# A helical minibinder against ScpB

The starting design is a 79-residue minibinder of three helices and a C-terminal tail, modelled against the SMC-Scp complex subunit ScpB.

Target sequence: MEKQQLRNIIEGALLAYGQPLSIEKLHSLFVLESTETYAGGKVQIEKKEIIEALEELQLACEGCGYELKEVASGWRFQVREEIAPWVNKLWEEKPQRYSRALMETLAIIAYRQPITRGDIEEIRGVAVSSTIIRTLSEREWIRVIGQRDVPGRPSLYATTKPFLDYFNLQSLDELPSLKELTDIESLTPELELEAVTSEQSEGGQVASSEVDAEIYTEGSNDENITGEGTG

Starting design: MKEKLEKLAKKVMKFVKEEAKKSGDEEFEEYFEELIEELLELVNSSGDSISESTSELIKLTLIFIILEVKFFFNNARIV

The two are predicted to dock like this:
């Protein structure tokens, strides 16, 4: 099979499938049925050739409004982060709102897994509602991976590949270290640049860049950058 | 320590506001701002110093707010 045809088949699969595709899943497209093999031989594509095609497709997306990204469950096309705010206006459905308690619980599981509900409660200092655990489980962001060998045999929770896919991660190793705030700031360039510029934050507010934002009446519209009206 | 956490939370708040301007989604801007305001109250209620465990909770939650804002405001569906 020629490289261009291989790349085109993979591109079409990524476009049509609507979910991340693993190397294994893509490879399965080229496996011949043993009982219906044509007389001319077999068509066999090595996984290395698929990886090369994916890398070529990824490079071909440079400068486009979309990109090819590898997440925990495989490869997918997705809209680039800087373009997504415009594209997302096409959808009317609203994401579900999550409480601070749910976000804290999810984060503790991600960093301290495998972990029991009781251990989560000790870290939080308050009870963890069964509703939070149910919500995280129904979204398939956490699952039970075993029980702890102590009285009561409480379930051990861990995060899942769907959790990683949702947060655009290949693995848990991509989560920042808690030891350094700069690791946390590296999640987005805006936070890194802010660390440098915020050290000189006296005087006038940032006027021109915040004009539209001041229609927003939130009292913390920290217009210390501009002559903002703050509540 | 406390001051650094407060600065980080305020930076995340500014990040949320800027990303929300791009999308125009005021409801989700308020959602994340409310979460961050709760964290700022926790920082401010800790007196002169914050325990290590409280500091970790704040950092963990801020990380996931950043990640969710990036997904919510910036991640679009693919066919």
């Amino acid at each position: 099979m020629e490289k261009q045809q291989l790349r085109n088949i993979i591109e079409g699969a990524l476009l049509a499938y609507g979910q991340p595709l693993s190397i294994e899943k893509l490879h399965s497209l080229f496996v011949l049925e043993s009982t219906e093999t044509y007389a001319g031989g077999k068509v066999q594509i090595e996984k290395k050739e698929i990886i090369e095609a994916l890398e070529e497709l990824q490079l071909a997306c440079e400068g486009c409004g979309y990109e090819l990204k590898e997440v925990a469950s495989g490869w997918r096309f997705q809209v680039r982060e800087e373009i997504a705010p415009w594209v997302n206006k096409l959808w009317e459905e609203k994401p579900q709102r999550y409480s601070r308690a749910l976000m804290e619980t999810l984060a503790i599981i991600a960093y301290r897994q495998p972990i029991t509900r009781g251990d989560i409660e000790e870290i939080r200092g308050v009870a963890v509602s069964s509703t939070i655990i149910r919500t995280l489980s129904e979204r398939e962001w956490i699952r039970v991976i075993g029980q702890r060998d102590v009285p009561g045999r409480p379930s051990l929770y861990a995060t899942t590949k769907p959790f990683l896919d949702y947060f655009n991660l290949q693995s848990l190793d991509e989560l920042p270290s808690l030891k350094e705030l700069t690791d946390i700031e590296s999640l987005t360039p805006e936070l890194e640049l802010e660390a440098v510029t915020s050290e000189q934050s006296e005087g006038g507010q940032v006027a021109s860049s915040e004009v539209d934002a001041e229609i927003y009446t939130e009292g913390s519209n920290d217009e210390n950058i501009t002559g903002e009206g703050t509540g | 320590m406390k001051e650094k956490l407060e600065k980080l939370a305020k930076k995340v708040m500014k990040f949320v506001k800027e990303e929300a301007k791009k999308s125009g989604d005021e409801e989700f801007e308020e959602y994340f701002e409310e979460l961050i305001e709760e964290l700022l109250e926790l920082v401010n209620s800790s007196g002169d110093s914050i325990s290590e465990s409280t500091s970790e909770l704040i950092k963990l939650t801020l990380i996931f707010i950043i990640l969710e804002v990036k997904f919510f405001f910036n991640n679009a569906r693919i066919v």

Binder helix 3 lies against target Ala107, Ile108, Tyr111, Phe163 and Phe167. Helix 2 meets the target around Pro95 to Arg100, helix 1 touches target Leu181 and Ile184, and the tail reaches target Asn88 and Trp91. All structures and outcomes here are computed by structure prediction; none comes from an assay.

## 1. S53D/I58V/F71H/N75H

In helix 3, Ser53 and Ile58 make no steady target contact, while Phe71 rests on target Tyr166. The backbone of tail residue Asn75 hydrogen-bonds to target Asn88. It would seem that these replacements raise predicted affinity, and the mutant becomes the parent sequence. His71 keeps the packing and adds a hydrogen bond to the Tyr166 backbone, His75 only grazes Asn88, and Asp53 and Val58 remain uninvolved. The new bond may help, but no replacement is isolated.

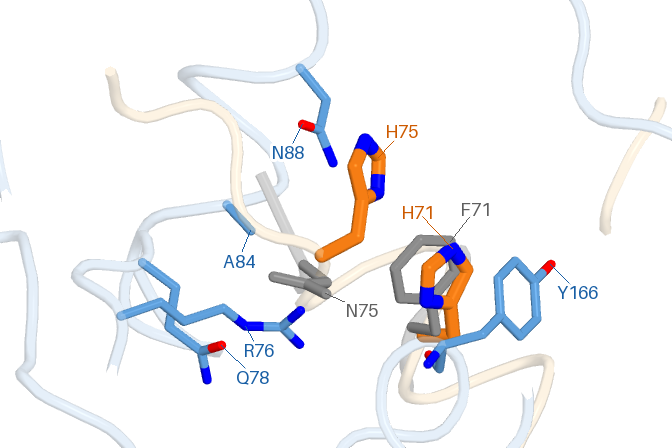
N75H and F71H near target Asn88 and Tyr166, with old side chains gray, new ones orange and target residues blue. Only one of the repeated predictions is pictured each time, with dashes for its possible hydrogen bonds; a bond that most other predictions lack is treated as absent in the text.

## 2. E27R

Glu27 in helix 2 forms salt bridges with target Lys94 and Arg97. Predicted binding holds steady after E27R, and the parent sequence stays. Arg27 leans on Lys94 despite their like charges, suggesting that the bridges contribute little.

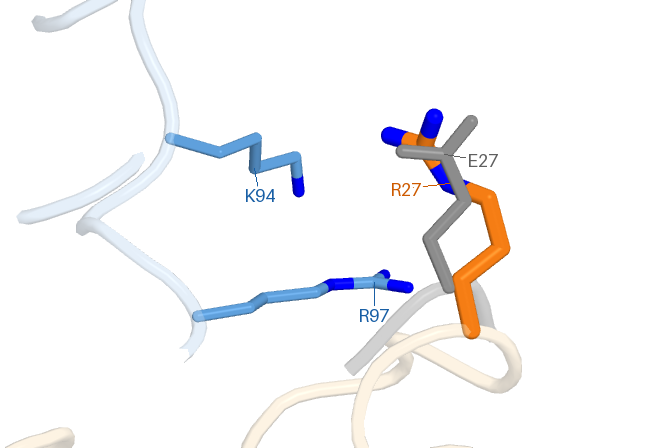
E27R with target Lys94 and Arg97.

## 3. K11I/E18R/L57Y/A76N

In helix 1, Lys11 pairs with target Glu185, and Glu18 lies near target Glu190 and Glu194. Leu57 in helix 3 contacts target Glu104 and Ile108, while Ala76 in the tail brushes target Gln78 and Val79. With these replacements, computed affinity falls, and they are dropped. Arg18 bridges to Glu194 and Asn76 hydrogen-bonds to target Asn88, but Ile11 forfeits its salt bridge and Tyr57 leaves Ile108. Either loss could outweigh the gains.

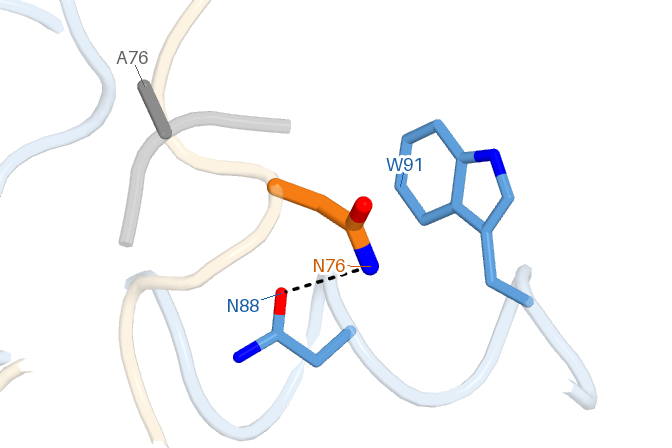
A76N with target Asn88 and Trp91, the old binder overlaid on the new pose.

## 4. E27A/L35V/L57K/L67Q

In helix 2, Glu27 pairs with target Lys94 and Arg97, and Leu35 touches target Arg100. In helix 3, Leu57 meets target Glu104 and Ile108, and Leu67 meets target Phe167. Relative to the parent sequence, this mutant is predicted to bind far worse and is discarded. The binder shifts, Ala27 loses its contacts, Val35 additionally touches target Met103, Lys57 leaves Ile108, and Gln67 stays against Phe167. Putting polar groups in place of two interface leucines is a plausible cause, though not separately tested.

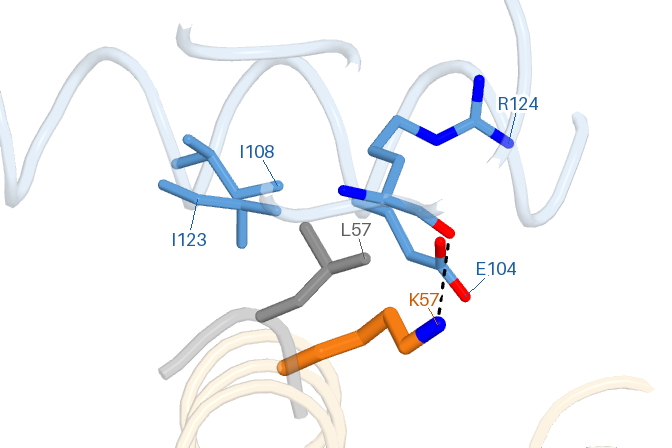
L57K with target Glu104, Ile108, Ile123 and Arg124.

## 5. L5Y/L8P

In helix 1, Leu5 skims target Leu181 and Leu8 rests on target Ile184. The modelled effect on target engagement is a large reduction, so the parent sequence stays. Tyr5 finds no steady partner, Pro8 contacts Leu181, and binder Lys59 and Ile63 also lose Ile184. Proline lacks a backbone NH and may disrupt the helix, although Tyr5 could share responsibility.

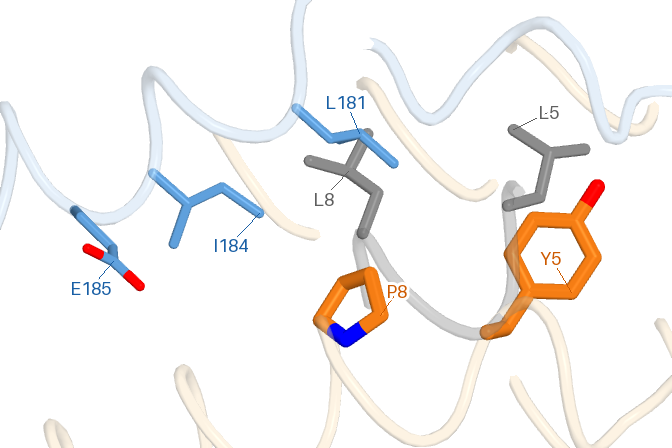
L8P and L5Y with target Leu181, Ile184 and Glu185.

## 6. K59H

Lys59 in helix 3 hydrogen-bonds to the backbone of target Leu178 and lies along target Leu181 and Ile184. K59H appears to lower predicted affinity and is not kept. His59 retains only Leu181, and the binder moves, losing several helix 1 contacts. Histidine probably lacks the reach and flexibility to replace lysine here.

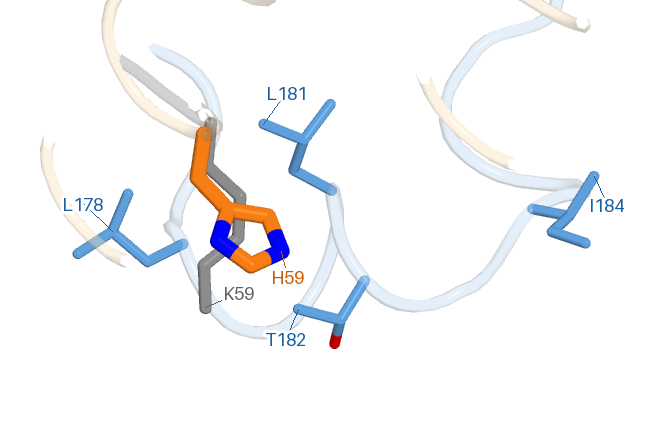
K59H with target Leu178, Leu181, Thr182 and Ile184.

## 7. E56Q/R77L

Glu56 in helix 3 forms a salt bridge with target Arg112, while Arg77 in the tail grazes target Val79 and Asn88. Predicted binding deteriorates, and the pair is dropped. Leu77 settles on target Gln78, and neutral Gln56 scarcely reaches Arg112. The lost charge pair may be responsible, but R77L cannot be excluded.

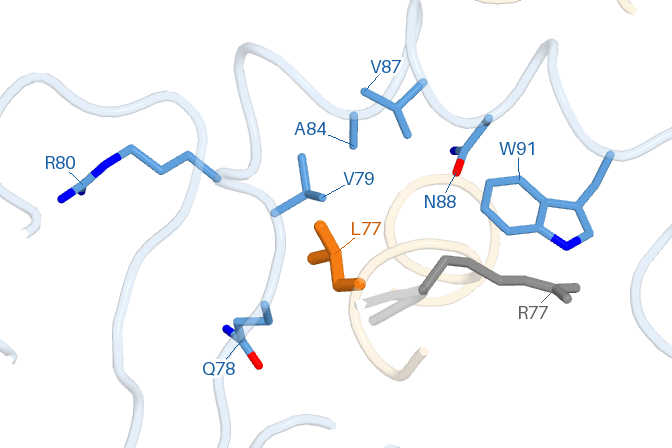
R77L with target Gln78, Val79, Asn88 and Trp91.

## 8. T61H

Thr61 in helix 3 sits against target Glu104. With T61H, computed affinity stays about where it was, as does the parent sequence. His61 hydrogen-bonds to Glu104 and touches target Arg100, but binder Phe28 and Phe64 lose target Pro95 and Ala110, respectively. The gains and losses may cancel.

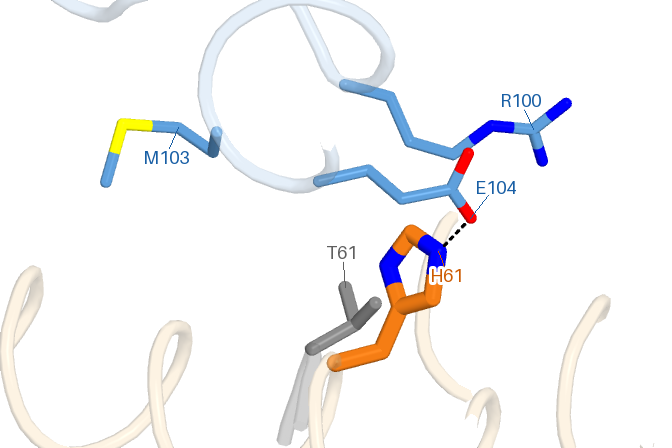
T61H with target Arg100, Met103 and Glu104.

## 9. K14R/E19Q/K22E/E56D

In helix 1, Lys14 pairs with target Glu194, Glu19 lies near target Glu190, and Lys22 bridges to Glu190 while touching target Pro85. Glu56 in helix 3 pairs with target Arg112. This mutant is predicted to bind much like the parent sequence and is not adopted. Arg14 and Asp56 preserve their salt bridges, consistent with charge mattering more than shape. Gln19 removes a repulsion, possibly offsetting the bridge that Glu22 loses.

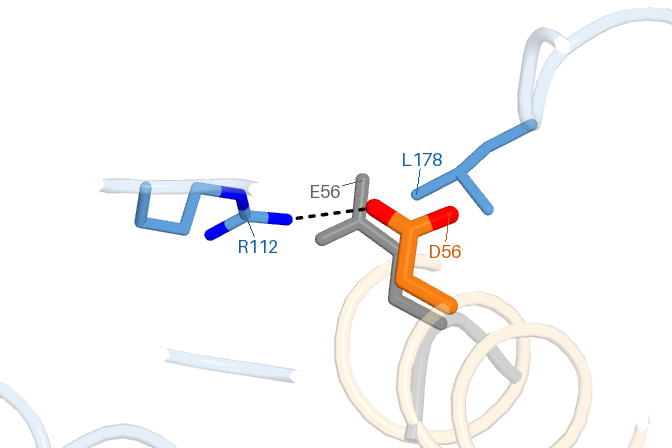
E56D with target Arg112 and Leu178.

## 10. I63L

Ile63 in helix 3 contacts target Tyr111, Pro176 and Ile184. Modelled target engagement improves with I63L, giving a new parent sequence. Leu63 meets Tyr111 and target Ser177, and the binder resettles, bringing its Leu8 onto target Leu178 and its Asp53 onto target Ile123. The benefit may come from this repositioning more than from any local contact.

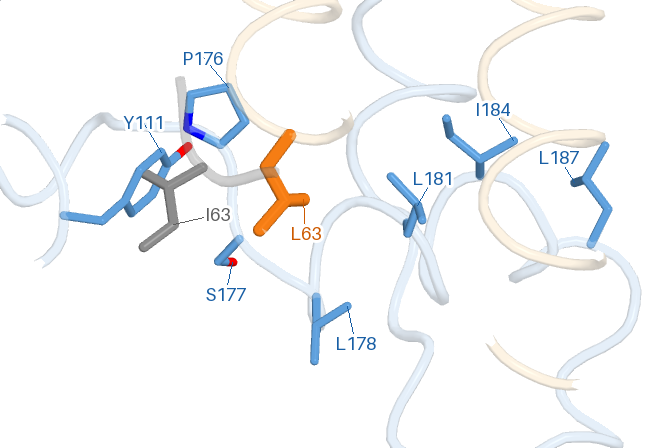
I63L with target Tyr111, Pro176, Ser177 and Ile184.

## 11. K70R

Lys70 in helix 3 has no steady target partner. K70R seems to leave predicted affinity unchanged and is not retained. Arg70 forms a salt bridge with target Glu180, but the binder shifts, and its Lys11 and Lys59 lose target Glu185 and Leu178, respectively, perhaps cancelling the gain.

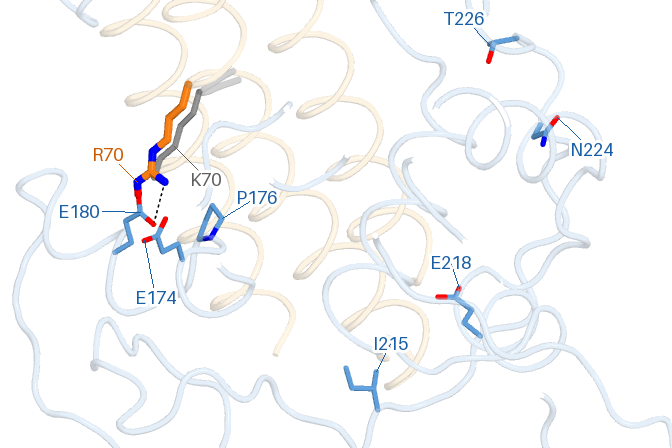
K70R with target Glu174, Pro176 and Glu180.

## 12. A76P

Ala76 in the tail lightly touches target Val79. Predicted binding holds steady with A76P, so the parent sequence stands. In an altered pose, Pro76 contacts target Gln78 and Asn168, and binder Arg77 hydrogen-bonds to target Asn88. The loop apparently accommodates proline without profiting from it.

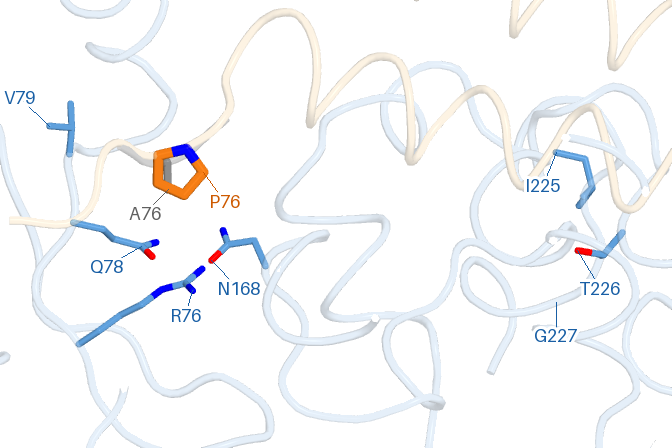
A76P with target Gln78, Val79 and Asn168.

## 13. L57I

Leu57 in helix 3 now lies against target Glu104 and Arg124. With L57I, computed affinity falls, and leucine is kept. The binder shifts, yet Ile57 holds both contacts and adds target Ile123. The contacts do not explain the decline; isoleucine's branching near the backbone may suit this helix less well.

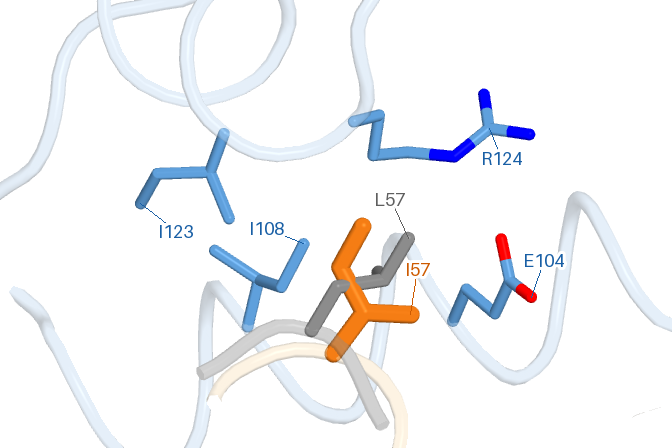
L57I with target Glu104, Ile108, Ile123 and Arg124.

## 14. F28M/E68V

Phe28 in helix 2 touches target Lys94, Pro95 and Arg97, while Glu68 in helix 3 sits against target Tyr98, Met103 and Phe167. This mutant is predicted to bind better than the parent sequence and replaces it. Met28 keeps only Arg97, and Val68 keeps Tyr98 and Met103. As the pose adjusts, binder Ile65 gains Met103, and binder Phe72 gains target Gln96 and Arg97. Removing a charge from nonpolar surroundings plausibly helps, but the two replacements are not separated.

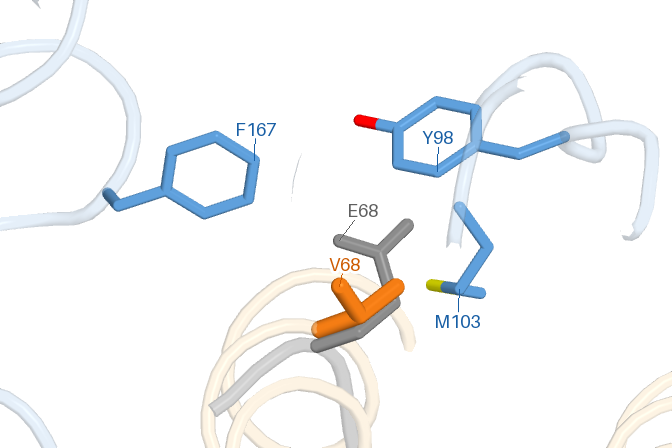
E68V with target Tyr98, Met103 and Phe167.

## 15. A76R

Ala76 in the tail now rests on target Gln78. The modelled effect of A76R on engagement is negligible, and it is not carried forward. Arg76 keeps Gln78, while the binder shifts and its Arg77 loses hydrogen bonds to target Val79 and Asn88. These tail contacts therefore seem dispensable.

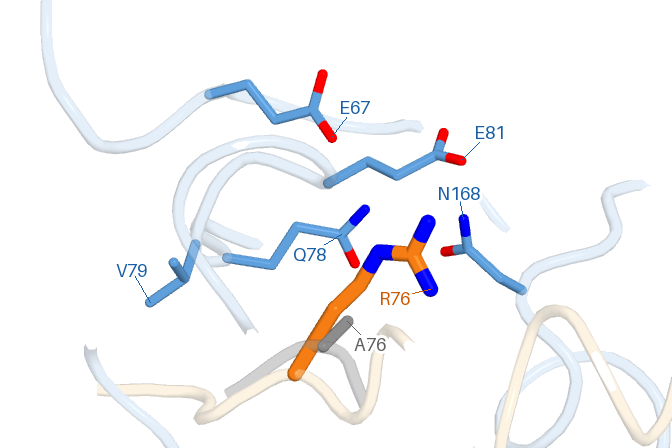
A76R with target Gln78, Val79, Glu81 and Asn168.

## 16. F64Y

Phe64 in helix 3 nestles among target Met103, Leu106, Ala107, Tyr111, Phe163 and Phe167. It would seem that F64Y lowers predicted affinity sharply, and phenylalanine stays. Tyr64 loses Tyr111, and the displaced binder gives up the contacts of Ile65 with Met103 and Phe72 with target Arg97. The hydrophobic pocket probably has neither room nor a partner for the hydroxyl.

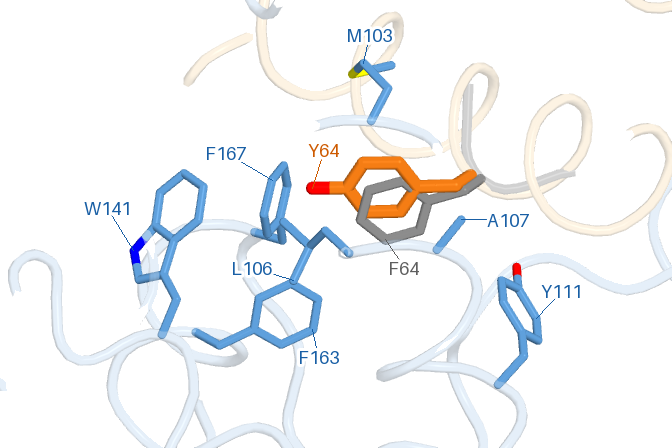
F64Y with target Met103, Tyr111, Phe163 and Phe167, the old binder overlaid on the new pose.

## 17. L63I

Leu63 in helix 3 contacts target Tyr111, Pro176 and Ser177. Predicted binding holds steady on reverting to isoleucine, and the parent sequence is unchanged. The pose moves, and Ile63 keeps Tyr111 and Pro176. Leucine's earlier advantage may depend on the surrounding sequence, which now includes F28M/E68V.

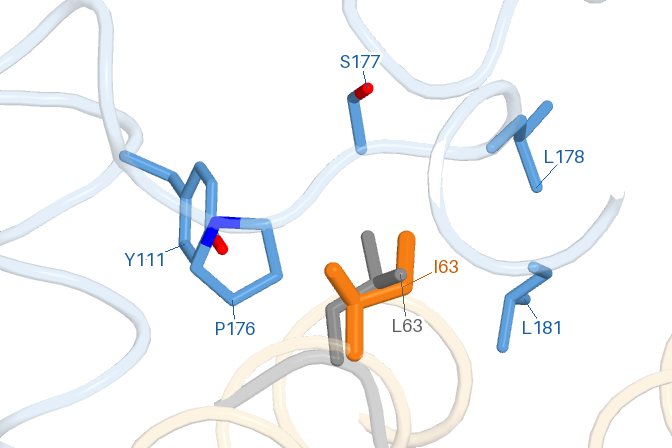
L63I with target Tyr111, Pro176 and Ser177.

## What the predictions favor

The best design is mutant 14, carrying F28M/S53D/I58V/I63L/E68V/F71H/N75H. It has a confidently modelled interface and is predicted to bind far better than the starting design.

Final design: MKEKLEKLAKKVMKFVKEEAKKSGDEEMEEYFEELIEELLELVNSSGDSISEDTSELVKLTLLFIILVVKHFFNHARIV

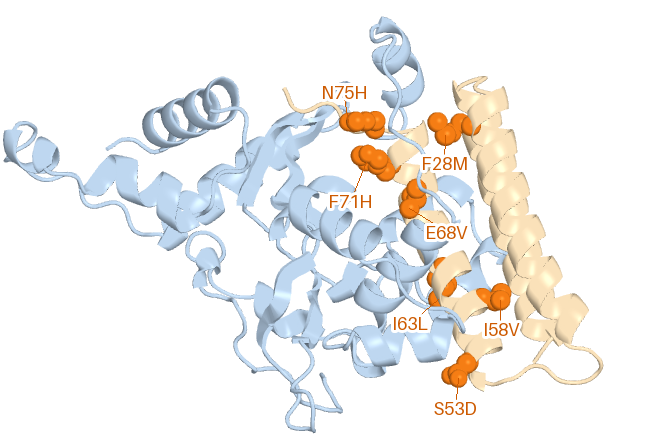
The final complex, with the target pale blue, the binder pale orange and side chains that differ from the start as orange spheres.

The predictions favor an interface carried by binder helix 3. Phe64 fills the pocket lined by target Met103, Ala107, Phe163 and Phe167, flanked by binder Leu60, Leu67 and leucine or isoleucine at 63. Leucine is preferred at 57 and, in the earlier pose, lysine over histidine at 59. Evidence from combined replacements supports an acid at 56 facing target Arg112, a small nonpolar residue at 68 against target Tyr98 and Met103, and histidine at 71 beside target Tyr166.

Binder positions 27, 61, 70 and 76 tolerate change, but extra contacts there bring no predicted gain on their own. The clearest thing to avoid is a hydroxyl on the ring at 64. Proline within helix 1 and polar residues at 57 and 67 also look unfavorable, though they appear only alongside other replacements.